Designing a minibinder against the antiterminator LoaP

How can a small helical protein grip a surface where oily and aromatic side chains lie among charged ones? Covering the former releases water favorably, while burying the latter is costly unless they find polar partners. That is the problem at this site on LoaP, an antiterminator from Lachnospiraceae. All structures here are modeled, and every verdict on binding is predicted from them rather than measured.

The target, possibly one domain of LoaP: MNKVMWYAVWVRSGQEDRVLELCKTFRHYHPDAYEECFIPTYEKYRKVKGQPTKQLAHLLPGYLFFVSDHPQELQKLLKRIPEFAKTLGDDDGAIPLYQEEVEFLQRYTGDERILKMSEGYLVGSELVVTDGPLKDYQGKVMKIDRHKRTAVLELEFLGRKMKVTVGLEVVRKV

The 65-residue starting binder: NEELIIKLKKKIKRAKANYKFYRELFRKAYKMGEKEDARLFFAFYRFYRNMFRKLKEMLREAEAQ

Co-folded model of the target and the binder:
């Protein structure tokens, strides 16, 4: 019995949505390679005529994620897609995630694969998160931008330190 | 040289397998009446068929030296 694993696949930034649609199309004709393909996103606010509007942005630009118990079939599929064939080089198609990385994505993006907006306040320069997915986040927050309603986290993910932008509303400063 | 010829032969084999794969998907999508899927698969078929032709030309040039 093959274990279900999660895999990361790099794509050229800006091609994520197109490649996601392509993978969904392939599943109709060849359903054996994977169970799910997704792009994790985060909520951000943008003012449109003075009104805040929620938008979704890519949490990890340049990456798609696959859930599969057939890694050999997944690897064959990736080698058939022109967008991947141009960028994969050798045999580094689907990169298996560690369990901690799977748990991170599950915990913070849920079943919708969306890291939702968090809320908090500042005590001097220190952030206290009161609501949302960042409430239990124990890692480093590098930067807070109150105008854009974002924060930049430093994470260890896919074997390196990454700067990841997420949504954060600072509702008051003390 | 000999390393180039070996690499080209492997790339040709992969390109051929890929255009055959998309030719079959095109035929299947066309039979099902899925016009957008058929157009996509035909475009990929054409991409790999053209790659195959170009690689075969490169191989002929390499073997002639």
């Amino acid at each position: 019995m093959n274990k279900v694993m999660w895999y990361a696949v790099w794509v050229r930034s800006g091609q994520e949505d197109r490649v996601l649609e392509l993978c969904k199309t392939f599943r109709h004709y060849h359903p054996d390679a994977y169970e799910e393909c997704f792009i994790p996103t985060y909520e951000k606010y943008r003012k449109v005529k003075g009104q805040p509007t929620k938008q979704l942005a890519h949490l990890l630009p340049g990456y798609l994620f696959f859930v599969s118990d057939h890694p050999q079939e997944l690897q064959k599929l990736l080698k058939r897609i022109p967008e991947f064939a141009k960028t994969l080089g050798d045999d580094d198609g689907a990169i298996p995630l560690y369990q901690e990385e799977v748990e991170f994505l599950q915990r913070y993006t849920g079943d919708e694969r969306i890291l939702k907006m968090s809320e908090g306040y500042l005590v001097g320069s220190e952030l206290v998160v009161t609501d949302g997915p960042l409430k239990d986040y124990q890692g480093k927050v590098m930067k807070i931008d109150r105008h854009k309603r974002t924060a930049v986290l430093e994470l260890e993910f896919l074997g390196r330190k990454m700067k990841v932008t997420v949504g954060l509303e600072v509702v008051r400063k003390v | 040289n000999e390393e180039l010829i070996i690499k080209l032969k492997k790339k040709i084999k992969r390109a051929k397998a890929n255009y055959k794969f998309y030719r079959e998907l095109f035929r299947k999508a066309y039979k099902m009446g899925e016009k957008e899927d058929a157009r996509l698969f035909f475009a990929f078929y054409r991409f790999y068929r053209n790659m195959f032709r170009k690689l075969k030309e490169m191989l002929r040039e390499a073997e002639a030296q």

Each mutant is built from and compared with the reference, the best design so far. Initially that is the starting binder, which the model cannot place reliably on the target.

What does Y22R+K28M+L40F+F41V do?

Prediction: It underperforms in silico. Two mutations in each binder helix leave the placement uncertain, so no contacts explain the decline.

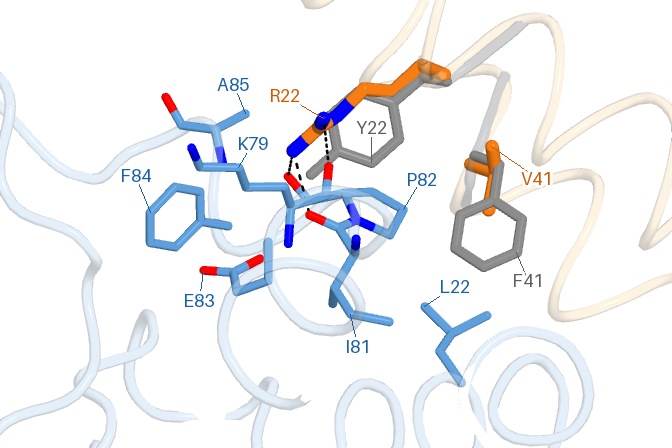
Y22R and F41V near target L22 and P82, with the old binder overlaid on the new pose, old side chains gray, new ones orange and target residues blue. The close-ups each come from a single predicted structure, whose polar contacts are dashed; the description keeps to bonds found in a majority of the models.

How does A29E fare?

Prediction: Binding is less likely, by the model. Helix 1 gains a negative charge, but its surroundings on the target remain undefined.

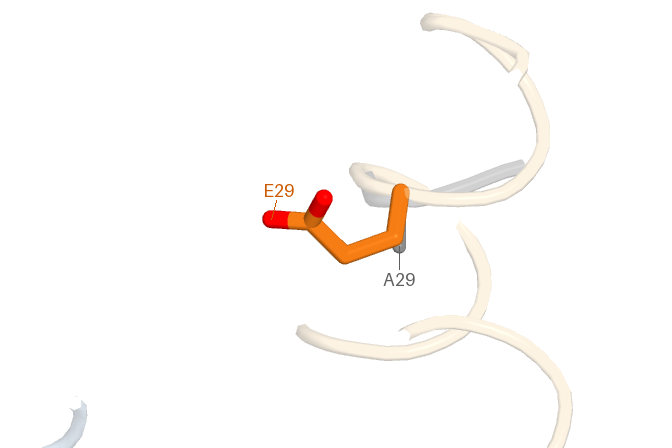
A29E, with the old binder overlaid on the new pose and no target residue close enough to draw.

What about Y48E?

Prediction: This mutant also underperforms in silico. An acid replaces a ring on helix 2, again without an interpretable interface.

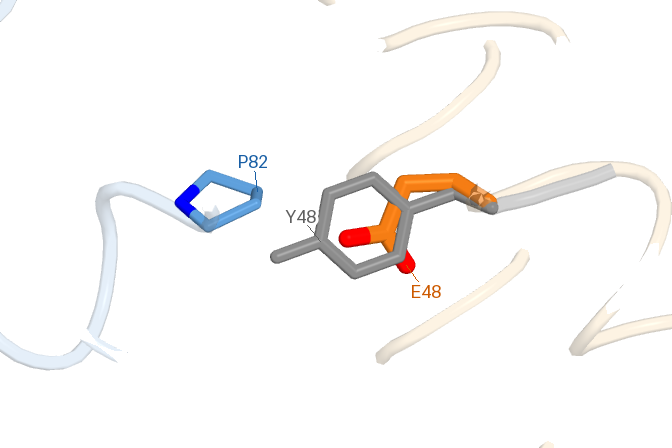
Y48E near target P82, with the old binder overlaid on the new pose.

What follows from N18Y+F21Q+F44W+Y48W?

Prediction: By the model, it is less likely to bind. Enlarging two rings on helix 2 and relocating one on helix 1 yields no dependable docking.

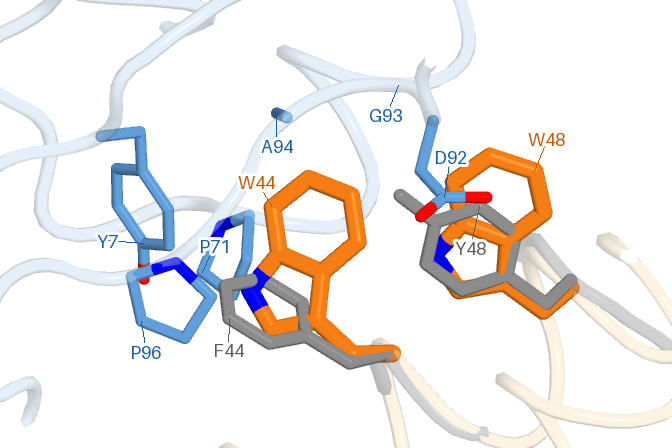
F44W and Y48W near target Y7, P71 and P96, with the old binder overlaid on the new pose.

How does N18W+K28Y+D37F+F41Y compare?

Prediction: It underperforms in silico, leaving the starting binder as the reference. Extra aromatic surface on both helices fails to settle its position.

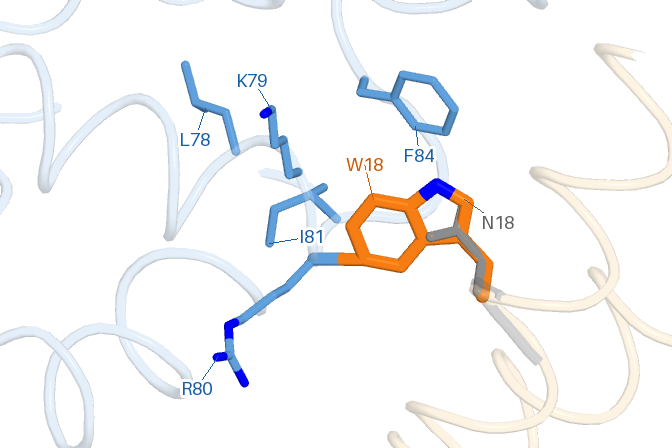
N18W near target R80, I81 and F84, with the old binder overlaid on the new pose.

What happens with Y22W+E36K+L40I+F47E?

Prediction: It outperforms in silico and becomes the reference. A defined interface emerges, with W22 on binder helix 1 resting against target F26, R80 and I81 and hydrogen-bonding to the R80 backbone. On helix 2, E47 meets target P82 and forms a salt bridge with target K86. Binder I40 grazes target L22, while K36 has no lasting partner. Tryptophan's broad ring and NH donor, together with the charge pair, plausibly anchor the binder, though no mutation is isolated.

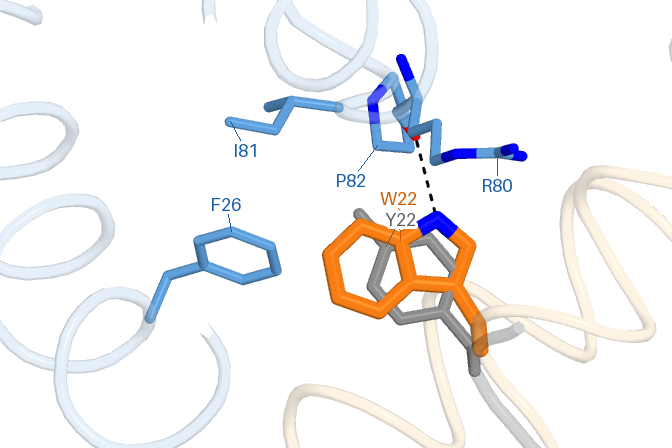
Y22W beside target F26, R80, I81 and P82.

What is the effect of N18W+L25T?

Prediction: Binding becomes far less likely, by the model. In the reference's helix 1, N18 hydrogen-bonds to target R80, and L25 nestles among target F26, Y29 and H30. The mutant has no reliable placement, perhaps because tryptophan crowds the arginine or small, polar threonine covers the rings poorly.

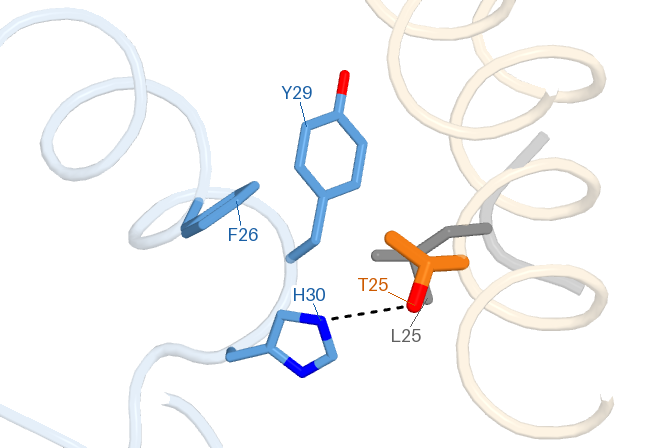
L25T beside target F26, Y29 and H30.

And A17W+F21E?

Prediction: The pair underperforms severely in silico. Binder A17 originally brushes target R80, and binder F21 lies against target F26, H30 and R80. Docking now becomes uncertain, which could reflect added bulk on helix 1 or a carboxylate facing a nonpolar ring.

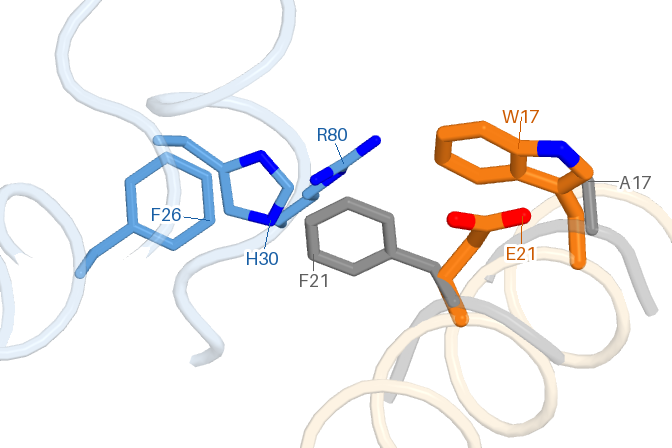
F21E and A17W beside target F26, H30 and R80.

What does A29W change?

Prediction: This mutant is much less likely to bind, by the model. The binder's alanine sits against target Y29, and with tryptophan the defined interface disappears, suggesting little spare room there.

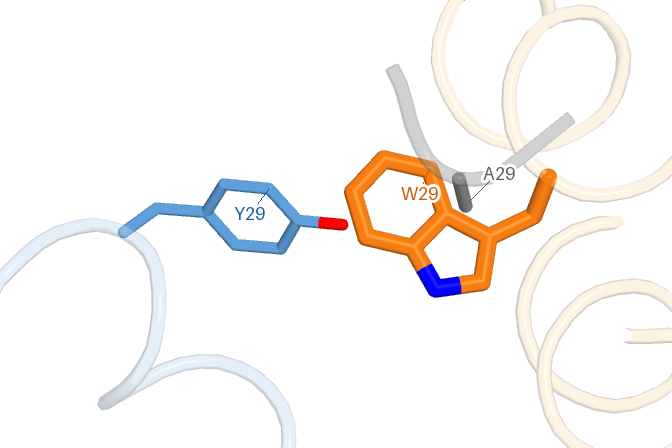
A29W beside target Y29.

How does F21S+L25M do?

Prediction: In silico, it underperforms by a wide margin. Both original side chains touch target F26 and H30, and the mutant cannot be placed with confidence. Serine's missing ring or methionine's flexibility may be responsible.

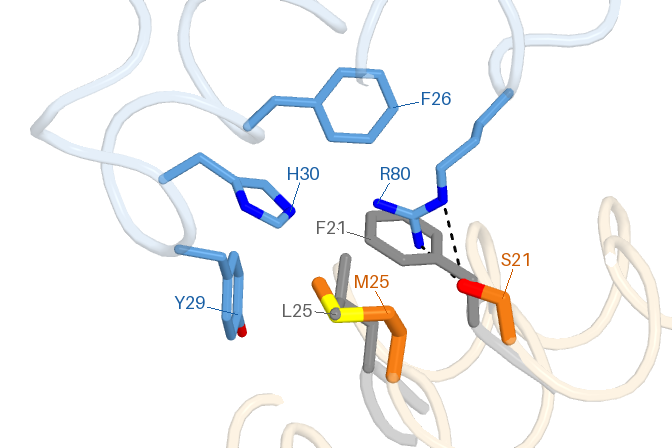
L25M and F21S beside target F26, Y29, H30 and R80.

What comes of F44Y?

Prediction: It roughly ties in silico and is not kept. The helix 2 ring still contacts target L22 and P82, and tyrosine adds hydrogen bonds to target R18 and E83. These may merely replace bonds to water, or be offset by a lost salt bridge between binder K10 and target D90.

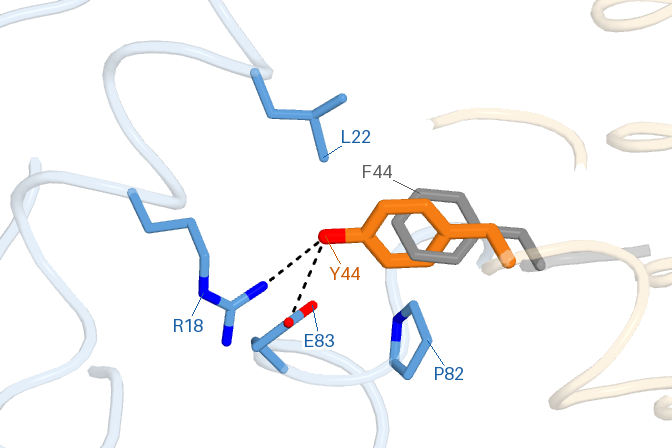
F44Y beside target R18, L22, P82 and E83.

Where does F21Q+L25H+K28L+D37N land?

Prediction: It greatly underperforms in silico. In the reference, binder F21 and L25 cover target F26, while binder K28 and D37 touch target Y29, the aspartate with a hydrogen bond. The mutant lacks a dependable pose. Greater polarity opposite F26 is one possible cause among several.

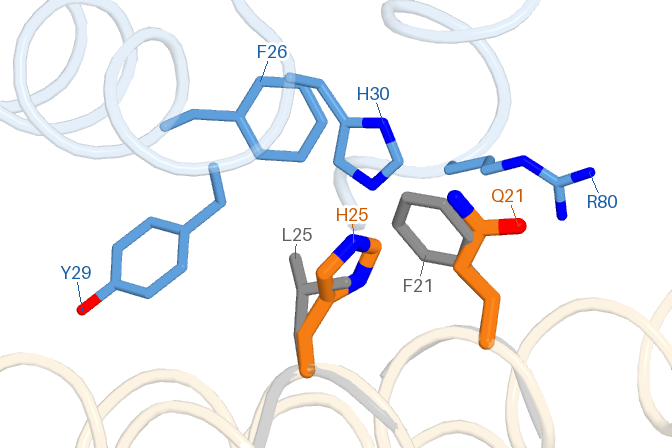
F21Q and L25H near target F26, Y29, H30 and R80, with the mutant overlaid on the earlier design's pose.

What about F44A?

Prediction: Binding is far more likely, by the model, making this the new reference. Alanine keeps contact with target P82 but gives up target L22. Binder W22 now reaches target L22 and L77, and binder D37 meets target T25, although contacts with target H30, I81 and D90 are lost. Removing the ring probably lets W22 seat more snugly, which would also explain why the similarly bulky tyrosine brings no gain.

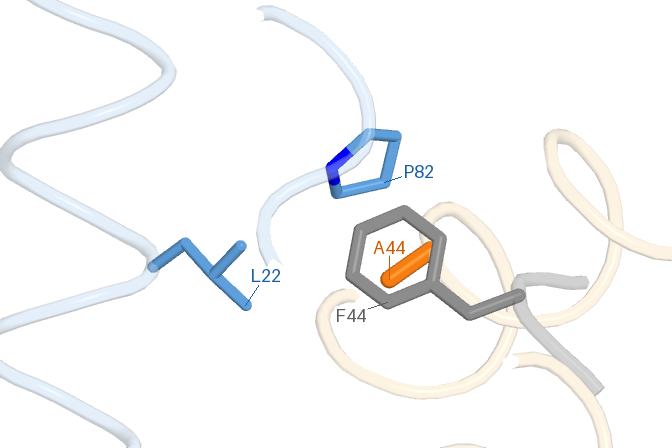
F44A beside target L22 and P82.

How does K13A+A43R+Y48M+M51W fare?

Prediction: It outperforms in silico, and all four mutations carry forward. On helix 2, M48 retains target P82 and A85 but forfeits tyrosine's hydrogen bonds to the target backbone at R80 and I81. Binder position 51 shifts from target A85 to K86, whose long side chain suits an aromatic face. Binder R43 skims target R18 and E21, position 13 still lacks a steady contact, and binder N18 gains a hydrogen bond to the target's K79 backbone. The repacking may help, but credit cannot be divided.

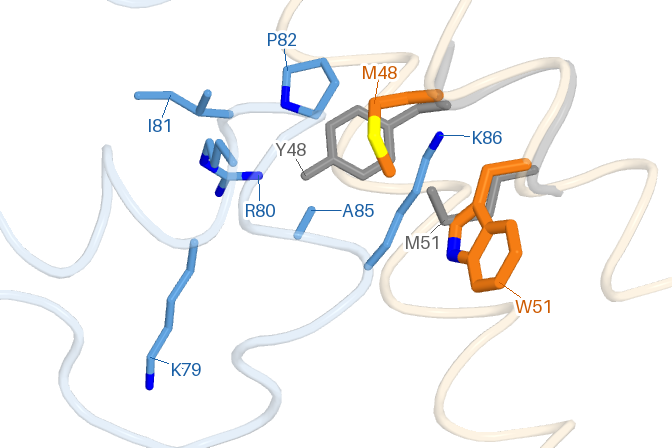
Y48M and M51W beside target R80, I81, P82, A85 and K86.

What does M32R+I40L do?

Prediction: By the model, it is less likely to bind. Binder position 32 still touches target Y29, but position 40 loses target L22, and binder W22 trades target L77 for P82. Isoleucine's branching may fit better, though the added charge could also matter.

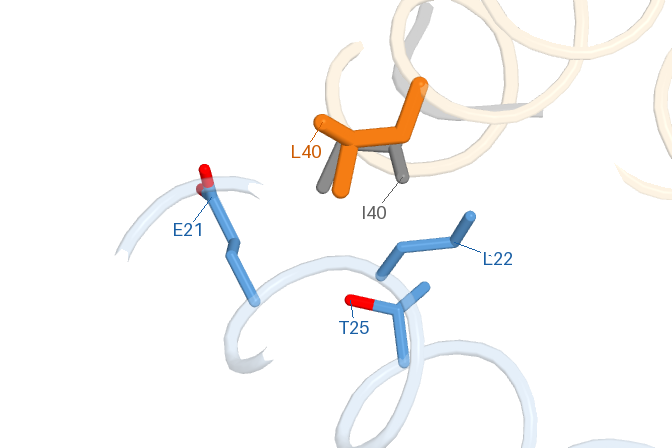
I40L beside target E21, L22 and T25.

What happens with W22E?

Prediction: It underperforms drastically in silico. The binder's tryptophan spans target L22, F26, L77, R80 and I81, and without it the placement is unresolved. Glutamate presumably cannot fill this largely nonpolar pocket or donate the hydrogen bond to the R80 backbone.

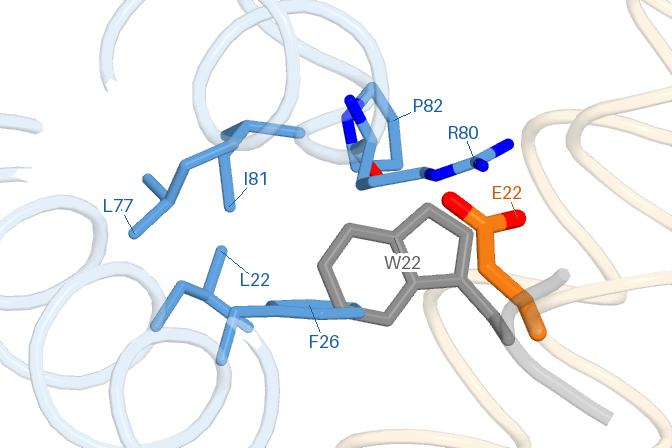
W22E beside target L22, F26, L77, R80, I81 and P82.

How does R14E+Y30R compare?

Prediction: It outperforms in silico and takes over as the reference. Neither new helix 1 residue holds a steady target contact, and binder R14's salt bridge to target D90 is gone. Binder M48 gains target K86 and binder W51 gains target T87, while N18 loses its hydrogen bond to target R80 and W22 leaves target I81. These mixed changes do not clearly explain the improvement.

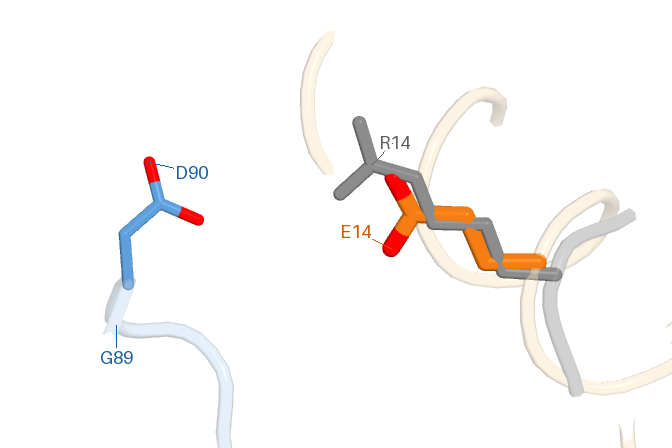
R14E beside target G89 and D90.

The best design overall, far more likely than the start to bind by the model, carries K13A+R14E+Y22W+Y30R+E36K+L40I+A43R+F44A+F47E+Y48M+M51W.

Its sequence: NEELIIKLKKKIAEAKANYKFWRELFRKARKMGEKKDARIFFRAYREMRNWFRKLKEMLREAEAQ

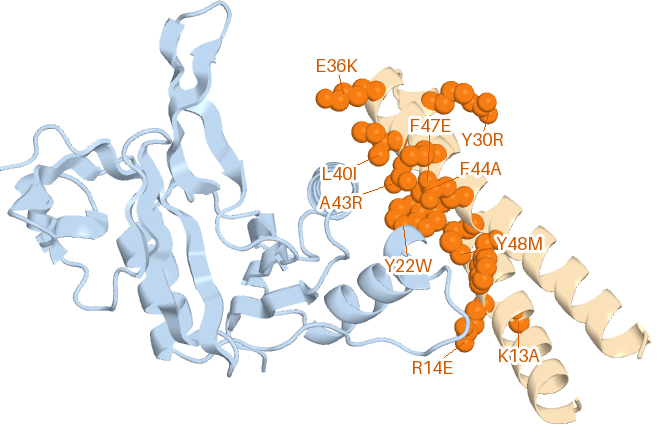
The final complex, with the target pale blue, the binder pale orange and side chains that differ from the start as orange spheres.

What does this target want from a binder? On helix 1, the predictions favor tryptophan at 22, lodged among target L22, F26, L77 and R80 and hydrogen-bonded to the backbone. Hydrophobic binder residues F21 and L25 help cover target F26, although they are only ever mutated alongside other positions. Single mutations support small side chains at binder 29, facing target Y29, and at 44, facing target L22 and P82.

With less direct evidence, the predictions favor nonpolar I40, F41, M48 and W51 along helix 2, together with two acids: D37 to hydrogen-bond with target Y29, and E47 to pair with target R18 and K86. They argue against an acid at binder 22, polar replacements at 21 and 25, and large rings at 29 or 44. Extra hydrogen bonds alone do not assure better predicted binding; close nonpolar fit appears to count for more.